User: The target, an Imm33 domain-containing immunity protein from Ornithinimicrobium, presents a strand where acidic and aromatic side chains lie close together. How does a minibinder satisfy charges, rings and backbone at once?

The target sequence: MELDAARVARIYGSPLHLPDPSEMLGLAQDAREEAWPLNGLRHRPEGGACGWFVWAGEELSADPDFFRPVHVGHLATRCPSVLPYLGLAPGWRFLIAPGYEDVWCDPSLLSPVVRRW

The starting binder: SSEEELRRILEAAYEKFLRGELDEEEIYEFEADEPLPFVRDREFGFFPEDFPKPGQIRTLRKRFGDRALQVTIEVDEDREVRVRTRRVDANQ

Backbone model:
């Protein structure tokens, strides 16, 4: 509970890029607190989307309905443990679970991509 | 393989960490296989899904109480892998 977005960014060496609570992100239908591990990756922000995609488990699905748009501000109810990581800059990823975190930068995420939702 | 070596290092470091026997920093070096391994099926633990690309730094933390085992994995352009393990304050 003591980690916040600024601290996470500092620990891992990311610039701090806080999304606005009114921006949208892609959330997998089964992603919720305790559906460990929780994964996230961030593409460039575009068109009111902050660039985050968050899912549960280790596999990313090619199903076009896998992600649904939700407001960043609504994530506090669904997956509060993810919130400290959302300040990581575009190009960053996380995988988290109780007592475990894995944070890294993948510059390939900054290439133009087709919207996932 | 590079995957097996990294797994061995991570498991050994975590066991030392749990026993309170981990020094402040330990460094391991080895050459990565070519191509660098990618692991798709991963149980919840230390084993990363993607091995770092040259020039990348991958940082993992596994927490126990107010302390954490931190592992930094770096791969250079010659595919030399450096793994640093440290005990850190989980809140810093």
């Amino acid at each position: 509970m003591e980690l916040d977005a600024a601290r996470v960014a500092r620990i891992y060496g990311s610039p701090l890029h806080l999304p606005d609570p009114s921006e949208m992100l892609g959330l997998a239908q089964d992603a919720r607190e305790e559906a460990w591990p929780l994964n996230g990756l961030r593409h460039r922000p575009e068109g009111g989307a902050c660039g985050w995609f968050v899912w549960a488990g280790e596999e990313l699905s090619a199903d076009p309905d896998f992600f649904r748009p939700v407001h960043v501000g609504h994530l506090a109810t669904r997956c509060p443990s993810v919130l400290p990581y959302l300040g990581l800059a575009p190009g960053w990823r996380f995988l988290i679970a109780p007592g475990y975190e894995d944070v890294w930068c993948d510059p390939s995420l900054l290439s133009p991509v087709v919207r996932r939702w | 393989s590079s995957e097996e070596e990294l797994r061995r290092i991570l498991e050994a470091a975590y066991e030392k960490f749990l026993r309170g026997e981990l020094d402040e920093e330990e460094i391991y070096e080895f050459e990565a296989d070519e191509p660098l391994p990618f692991v798709r099926d991963r149980e919840f633990g230390f084993f990363p899904e993607d091995f770092p690309k040259p020039g990348q730094i991958r940082t993992l933390r596994k927490r126990f109480g107010d302390r954490a085992l931190q592992v930094t994995i770096e791969v250079d352009e010659d595919r030399e892998v450096r793994v640093r393990t440290r005990r850190v304050d989980a809140n810093q």

Advisor: In the starting model, the binder's second strand pairs with that strand: binder T59, R61 and R63 form backbone hydrogen bonds with target V103, E101 and G99. All structures and binding changes here are computed, not measured.

User: After F47Y/E49P/R67N, does the binder hold the target more or less avidly?

Advisor: More avidly, the prediction says, so this becomes the parent sequence. Loop residue F47 has no stable contact, whereas Y47 lies against target P37, L95, A97 and Y100, with a backbone hydrogen bond to Y100. Position 49 stays peripheral, and 67 stays off the interface. Covering that nonpolar patch plausibly helps, though the substitutions aren't separated.

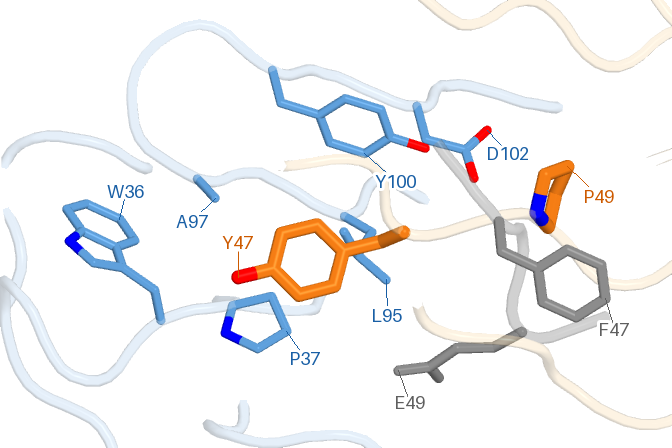
F47Y and E49P near target P37, L95, A97 and Y100, with old side chains gray, new ones orange and target residues blue. Dashes in these pictures mark polar contacts in a single prediction; the text counts only contacts that most of the models share.

User: Say what Y47I/K53H/R61F does to the interaction.

Advisor: It loosens it greatly in the prediction, leaving no reliable pose. The parent's Y47 packing, K53 salt bridge to target D106, and R61 contacts with target I11 and E101 are all at stake, so the blame can't be assigned.

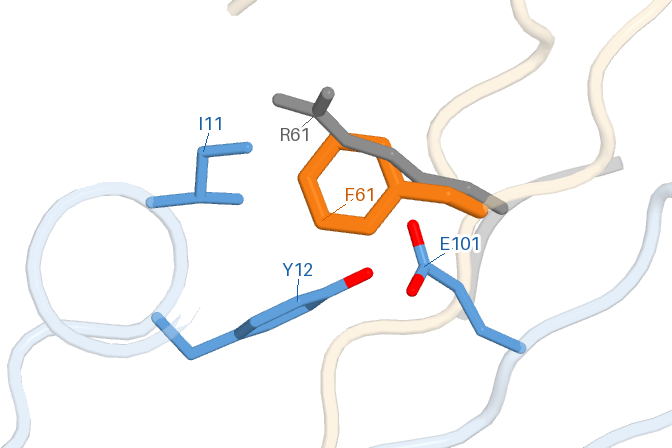
R61F overlaid on the parent's pose, beside target I11, Y12 and E101.

User: What happens to binding in the F46L variant?

Advisor: It likely stays put, by prediction. Either loop residue rests on target Y100, so a ring seems unnecessary here.

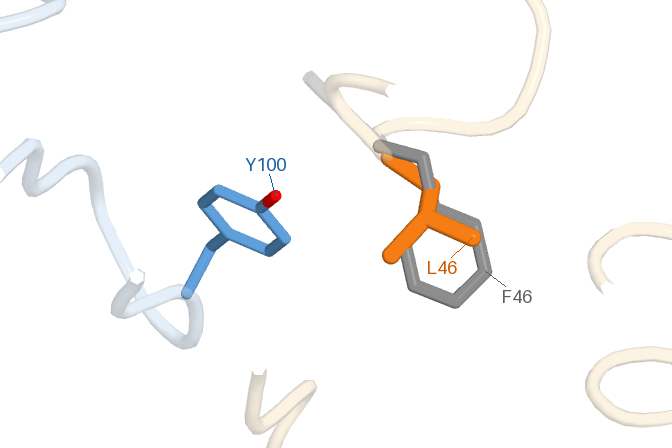
F46L beside target Y100.

User: Any binding penalty from T59D?

Advisor: Yes, a large predicted one, with no dependable pose. T59 leans on target Y12 while pairing with V103. Aspartate suits strands poorly and would put charge against a ring, probably upsetting that pairing.

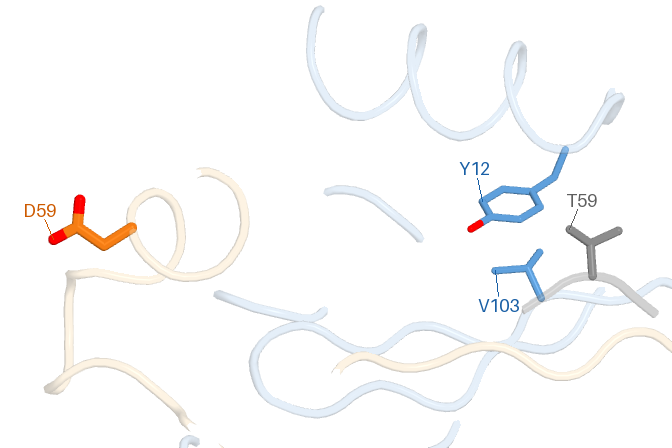
T59D overlaid on the parent's pose, near target Y12 and V103.

User: Is binding more or less avid after R63Q?

Advisor: Apparently neither; modelled binding looks unchanged. Glutamine keeps the packing and backbone hydrogen bond at target G99, neither of which needs a charge.

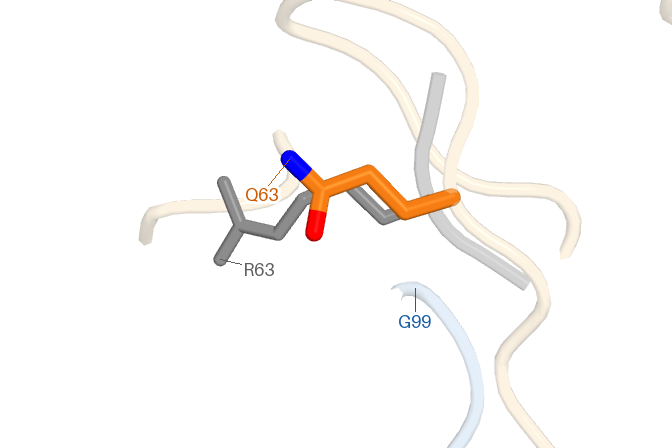
R63Q beside target G99.

User: What does Y47N/R58I do to the interaction?

Advisor: It is predicted to loosen it severely, and no convincing pose emerges. The pair removes the ring over the nonpolar patch and the strand arginine that bridges to target D102 and lies on W104. Either loss could matter.

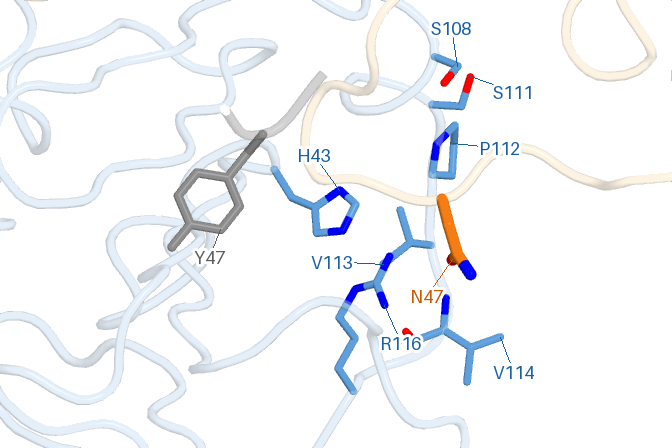
Y47N overlaid on the parent's pose, with target H43, S108 and P112 among the residues drawn.

User: What happens to binding with L60I?

Advisor: Predicted binding goes up, and I60 is carried forward. Both isomers contact target Y100 and D102, while binder R40 gains a salt bridge to target E59. Isoleucine's branching near the backbone favors strands, which may steady this one.

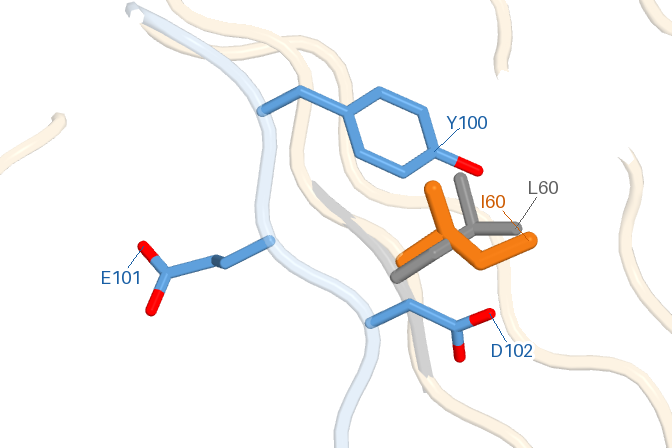
L60I near target Y100, E101 and D102.

User: Does Q92M carry a penalty?

Advisor: None is predicted, and no bonus either. The binder's last residue grazes target I11, and methionine adds only a brush with R7.

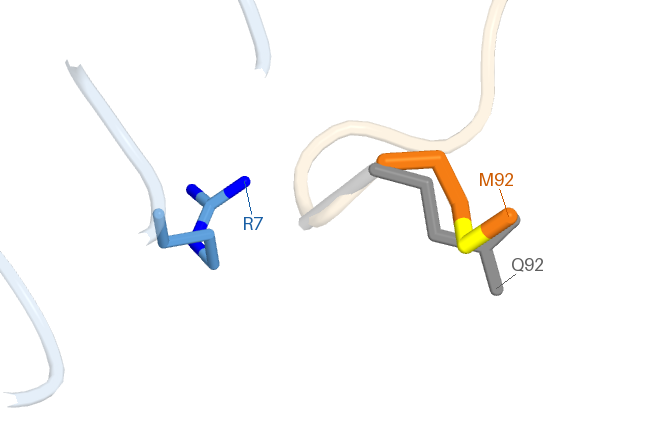
Q92M near target R7.

User: After Y47H/Q92R, is binding more or less avid?

Advisor: Neither, the prediction suggests, so the parent stays. H47 leaves the nonpolar patch and hydrogen-bonds to target E58, while binder F46 picks up target P37 and A97, perhaps compensating. Binder R40 loses its salt bridge, and R92 merely skims the target's helix.

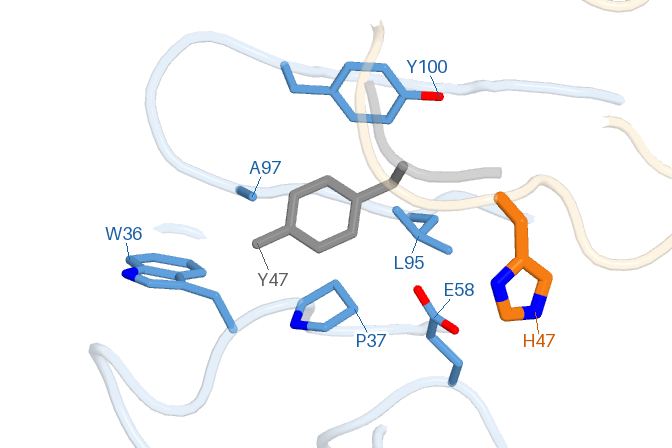
Y47H near target P37, E58, L95, A97 and Y100.

User: Say what Q56I/F64N does.

Advisor: It tightens the modelled interaction, giving a new parent. Loop residue 56 trades hydrogen bonds to target C105 and D106 for packing on W104, D106 and P107, while binder R61 leaves target I11. Strand position 64 has no lasting contact either way. Nonpolar packing on tryptophan is a plausible gain, though F64N may contribute.

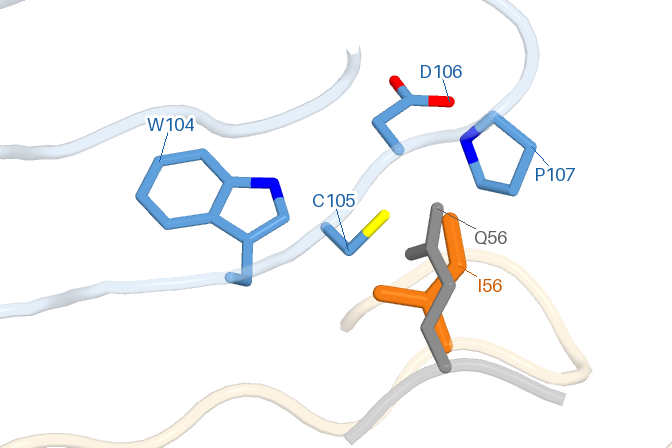
Q56I beside target W104, C105, D106 and P107.

User: What happens in the R61Y/N91L variant?

Advisor: Predicted binding falls steeply, with no trustworthy pose. R61 pairs with and lies against target E101, whereas N91, near the chain's end, only grazes the helix. That makes R61Y the likelier cause, but it isn't isolated.

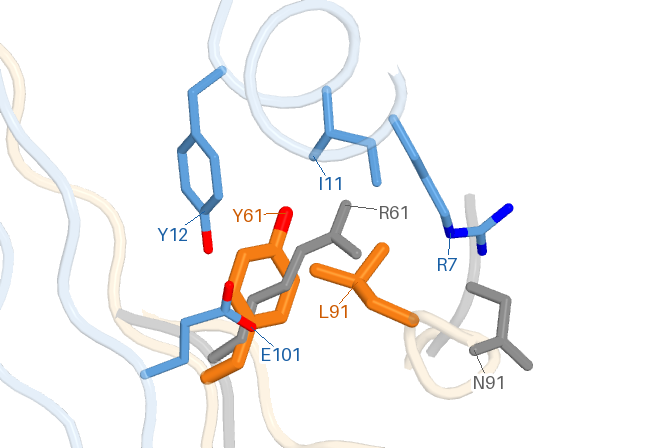
R61Y and N91L near target R7, I11, Y12 and E101.

User: Any penalty from P48I?

Advisor: None; it's a predicted bonus, and I48 joins the parent. Proline has no steady contact, and isoleucine only brushes target Y100. Binder I56 and R58 even lose packing on target P107 and D102, respectively. The contacts don't explain the gain; removing proline may let the loop settle better.

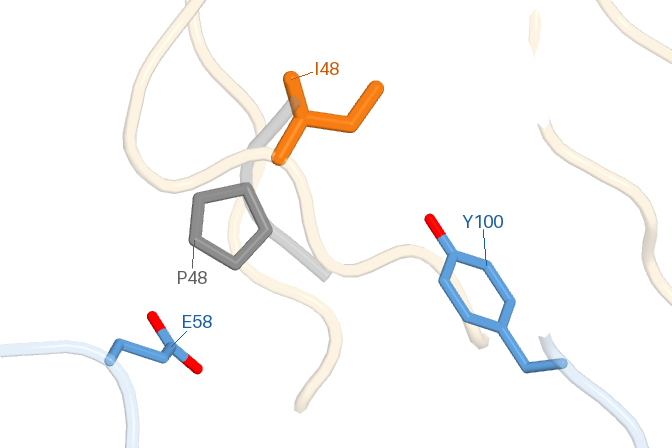
P48I near target E58 and Y100.

User: Does I56H bind more or less avidly?

Advisor: Less avidly, the model indicates. Histidine touches target P107 but gives up W104 and D106. Added packing by binder Y47 and R58 doesn't compensate, suggesting that nonpolar contact with W104 matters.

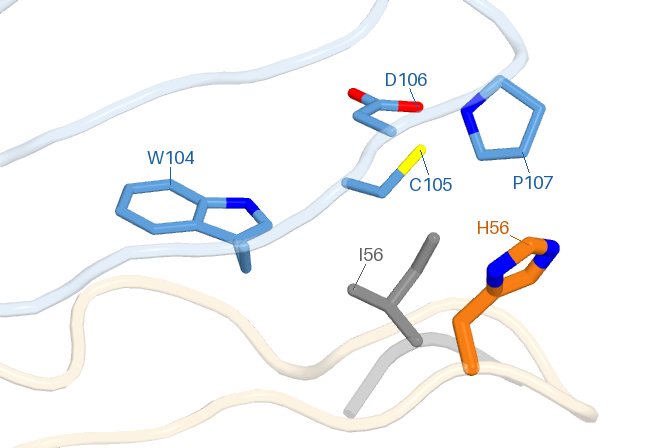
I56H near target W104, D106 and P107.

User: What does R58I alone do to the interaction?

Advisor: It loosens it drastically in the prediction, leaving no credible pose. Arginine can lay its long side chain on target W104 while pairing its charge with D102. Isoleucine has neither the reach nor the charge, which probably explains the loss.

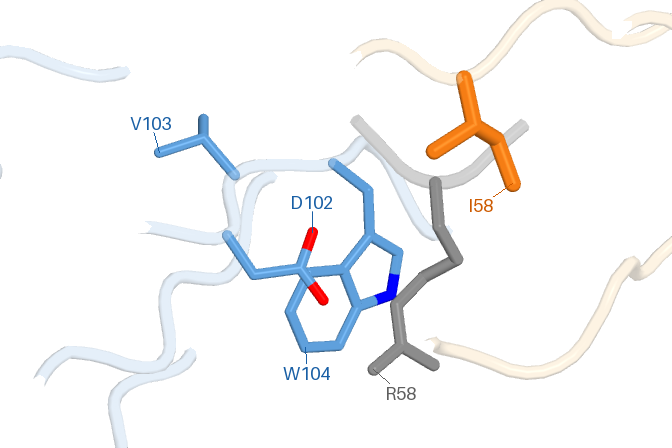
R58I near target D102, V103 and W104.

User: What happens to binding with I56Q/I60F?

Advisor: It is expected to drop sharply. Q56 makes no stable contact. F60 still meets target Y100 and D102, but binder T59 loses its backbone bond, K53 its salt bridge and R61 its packing. The ring may displace the strand, although both substitutions could contribute.

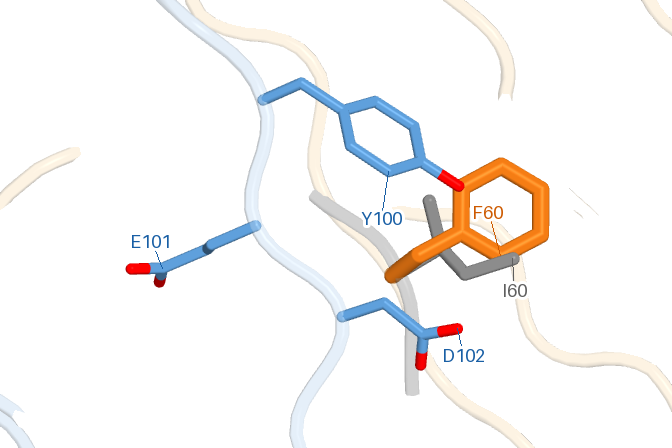
I60F near target Y100, E101 and D102.

User: Any penalty from Y47T/R58Q?

Advisor: Yes, a heavy one is predicted. T47 loses hold of the nonpolar patch. Q58 still touches target W104 and D102, but a neutral hydrogen bond replaces the salt bridge. Their separate costs are unknown.

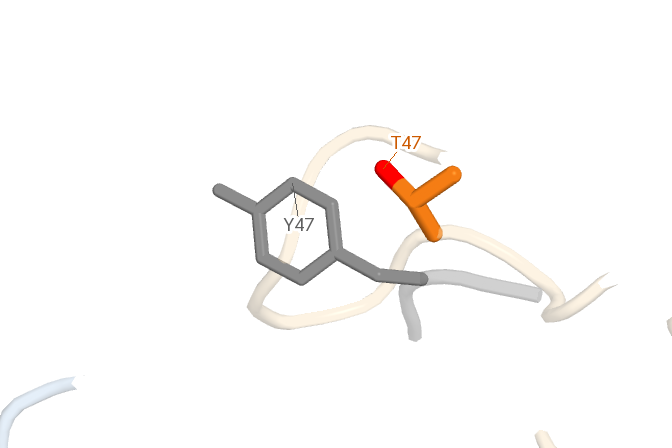
Y47T, with the parent overlaid on the new pose and no target residue close enough to draw.

User: More or less avid after P49A?

Advisor: Apparently neither; computed binding is about level. Proline rests on target L95 and alanine only grazes E58, so that loop contact seems dispensable.

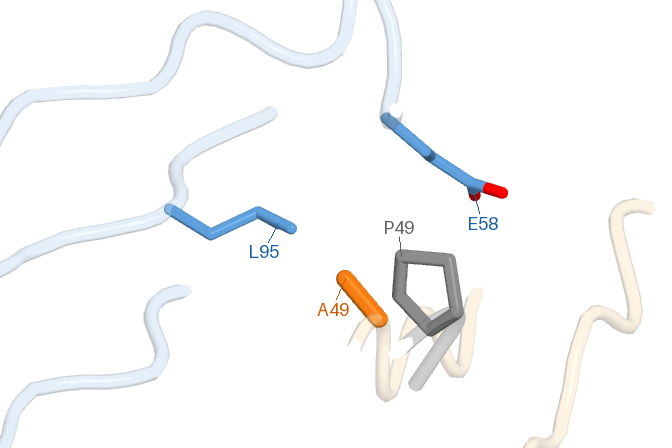
P49A near target E58 and L95.

User: Say what Q92Y does to the interaction.

Advisor: Nothing notable; the predicted interaction holds. Tyrosine, like glutamine, scarcely reaches target I11, as might be expected of a loose chain end.

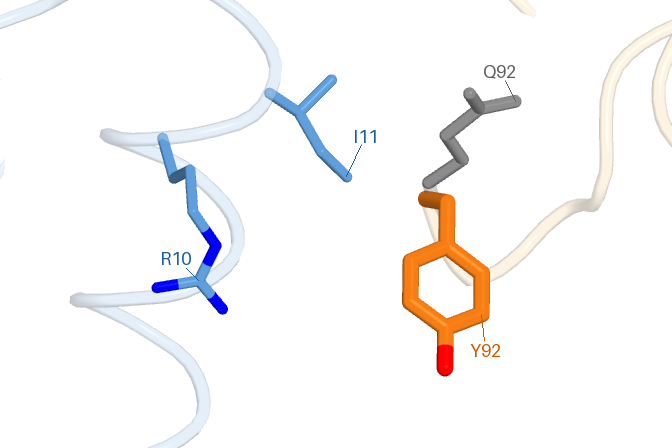
Q92Y near target R10 and I11.

User: What happens to binding in the I60Y variant?

Advisor: It goes far down in the prediction. Tyrosine still contacts target Y100 and D102, but binder Y47 loses target P37, and binder K62 loses Y100. As with phenylalanine, a ring here seems to unsettle neighboring contacts.

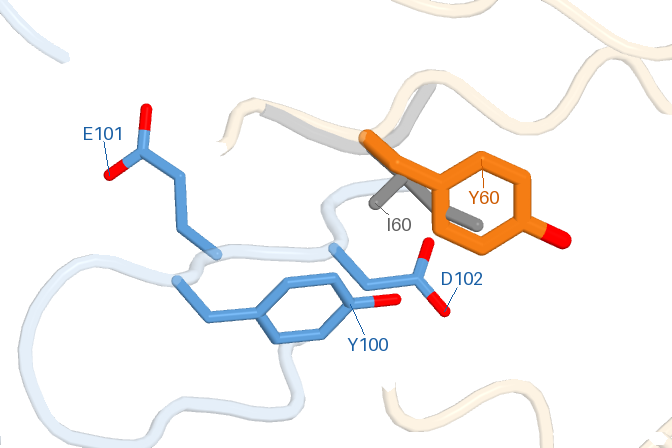
I60Y near target Y100, E101 and D102.

User: Which design comes out best?

Advisor: The parent carrying F47Y/P48I/E49P/Q56I/L60I/F64N/R67N. It is predicted to bind far better than the start, with a confidently modelled interface.

Its sequence: SSEEELRRILEAAYEKFLRGELDEEEIYEFEADEPLPFVRDREFGFYIPDFPKPGIIRTIRKRNGDNALQVTIEVDEDREVRVRTRRVDANQ

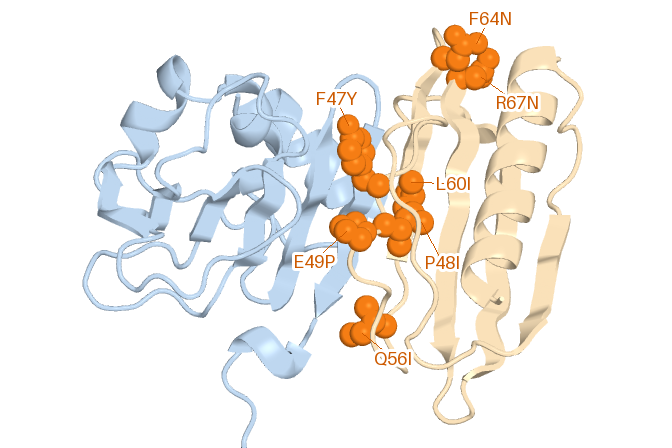
The final complex, with the target pale blue, the binder pale orange and changed side chains as orange spheres.

User: So what does this target want from a binder?

Advisor: The predictions favor a strand paired with target G99, E101 and V103. Along it, they favor binder R58 for target D102 and W104, T59 against Y12, and a compact, branched I60 beside Y100. Binder R61 by target E101 looks worth keeping, though it is never changed alone.

In the binder's loops, they favor nonpolar I56 on target W104, isoleucine over proline at 48, and Y47 on the patch around target L95, with histidine tolerated in one variant. Binder R40 and K53 add salt bridges to target E58 and D106 in the final model. Binder positions 46, 49, 63 and 92 accept the alternatives tried.

They disfavor isoleucine at 58, aspartate at 59, rings at 60 and histidine at 56. Rings at 61, glutamine at 58 and smaller, ringless residues at 47 also look risky, but appear only alongside other substitutions.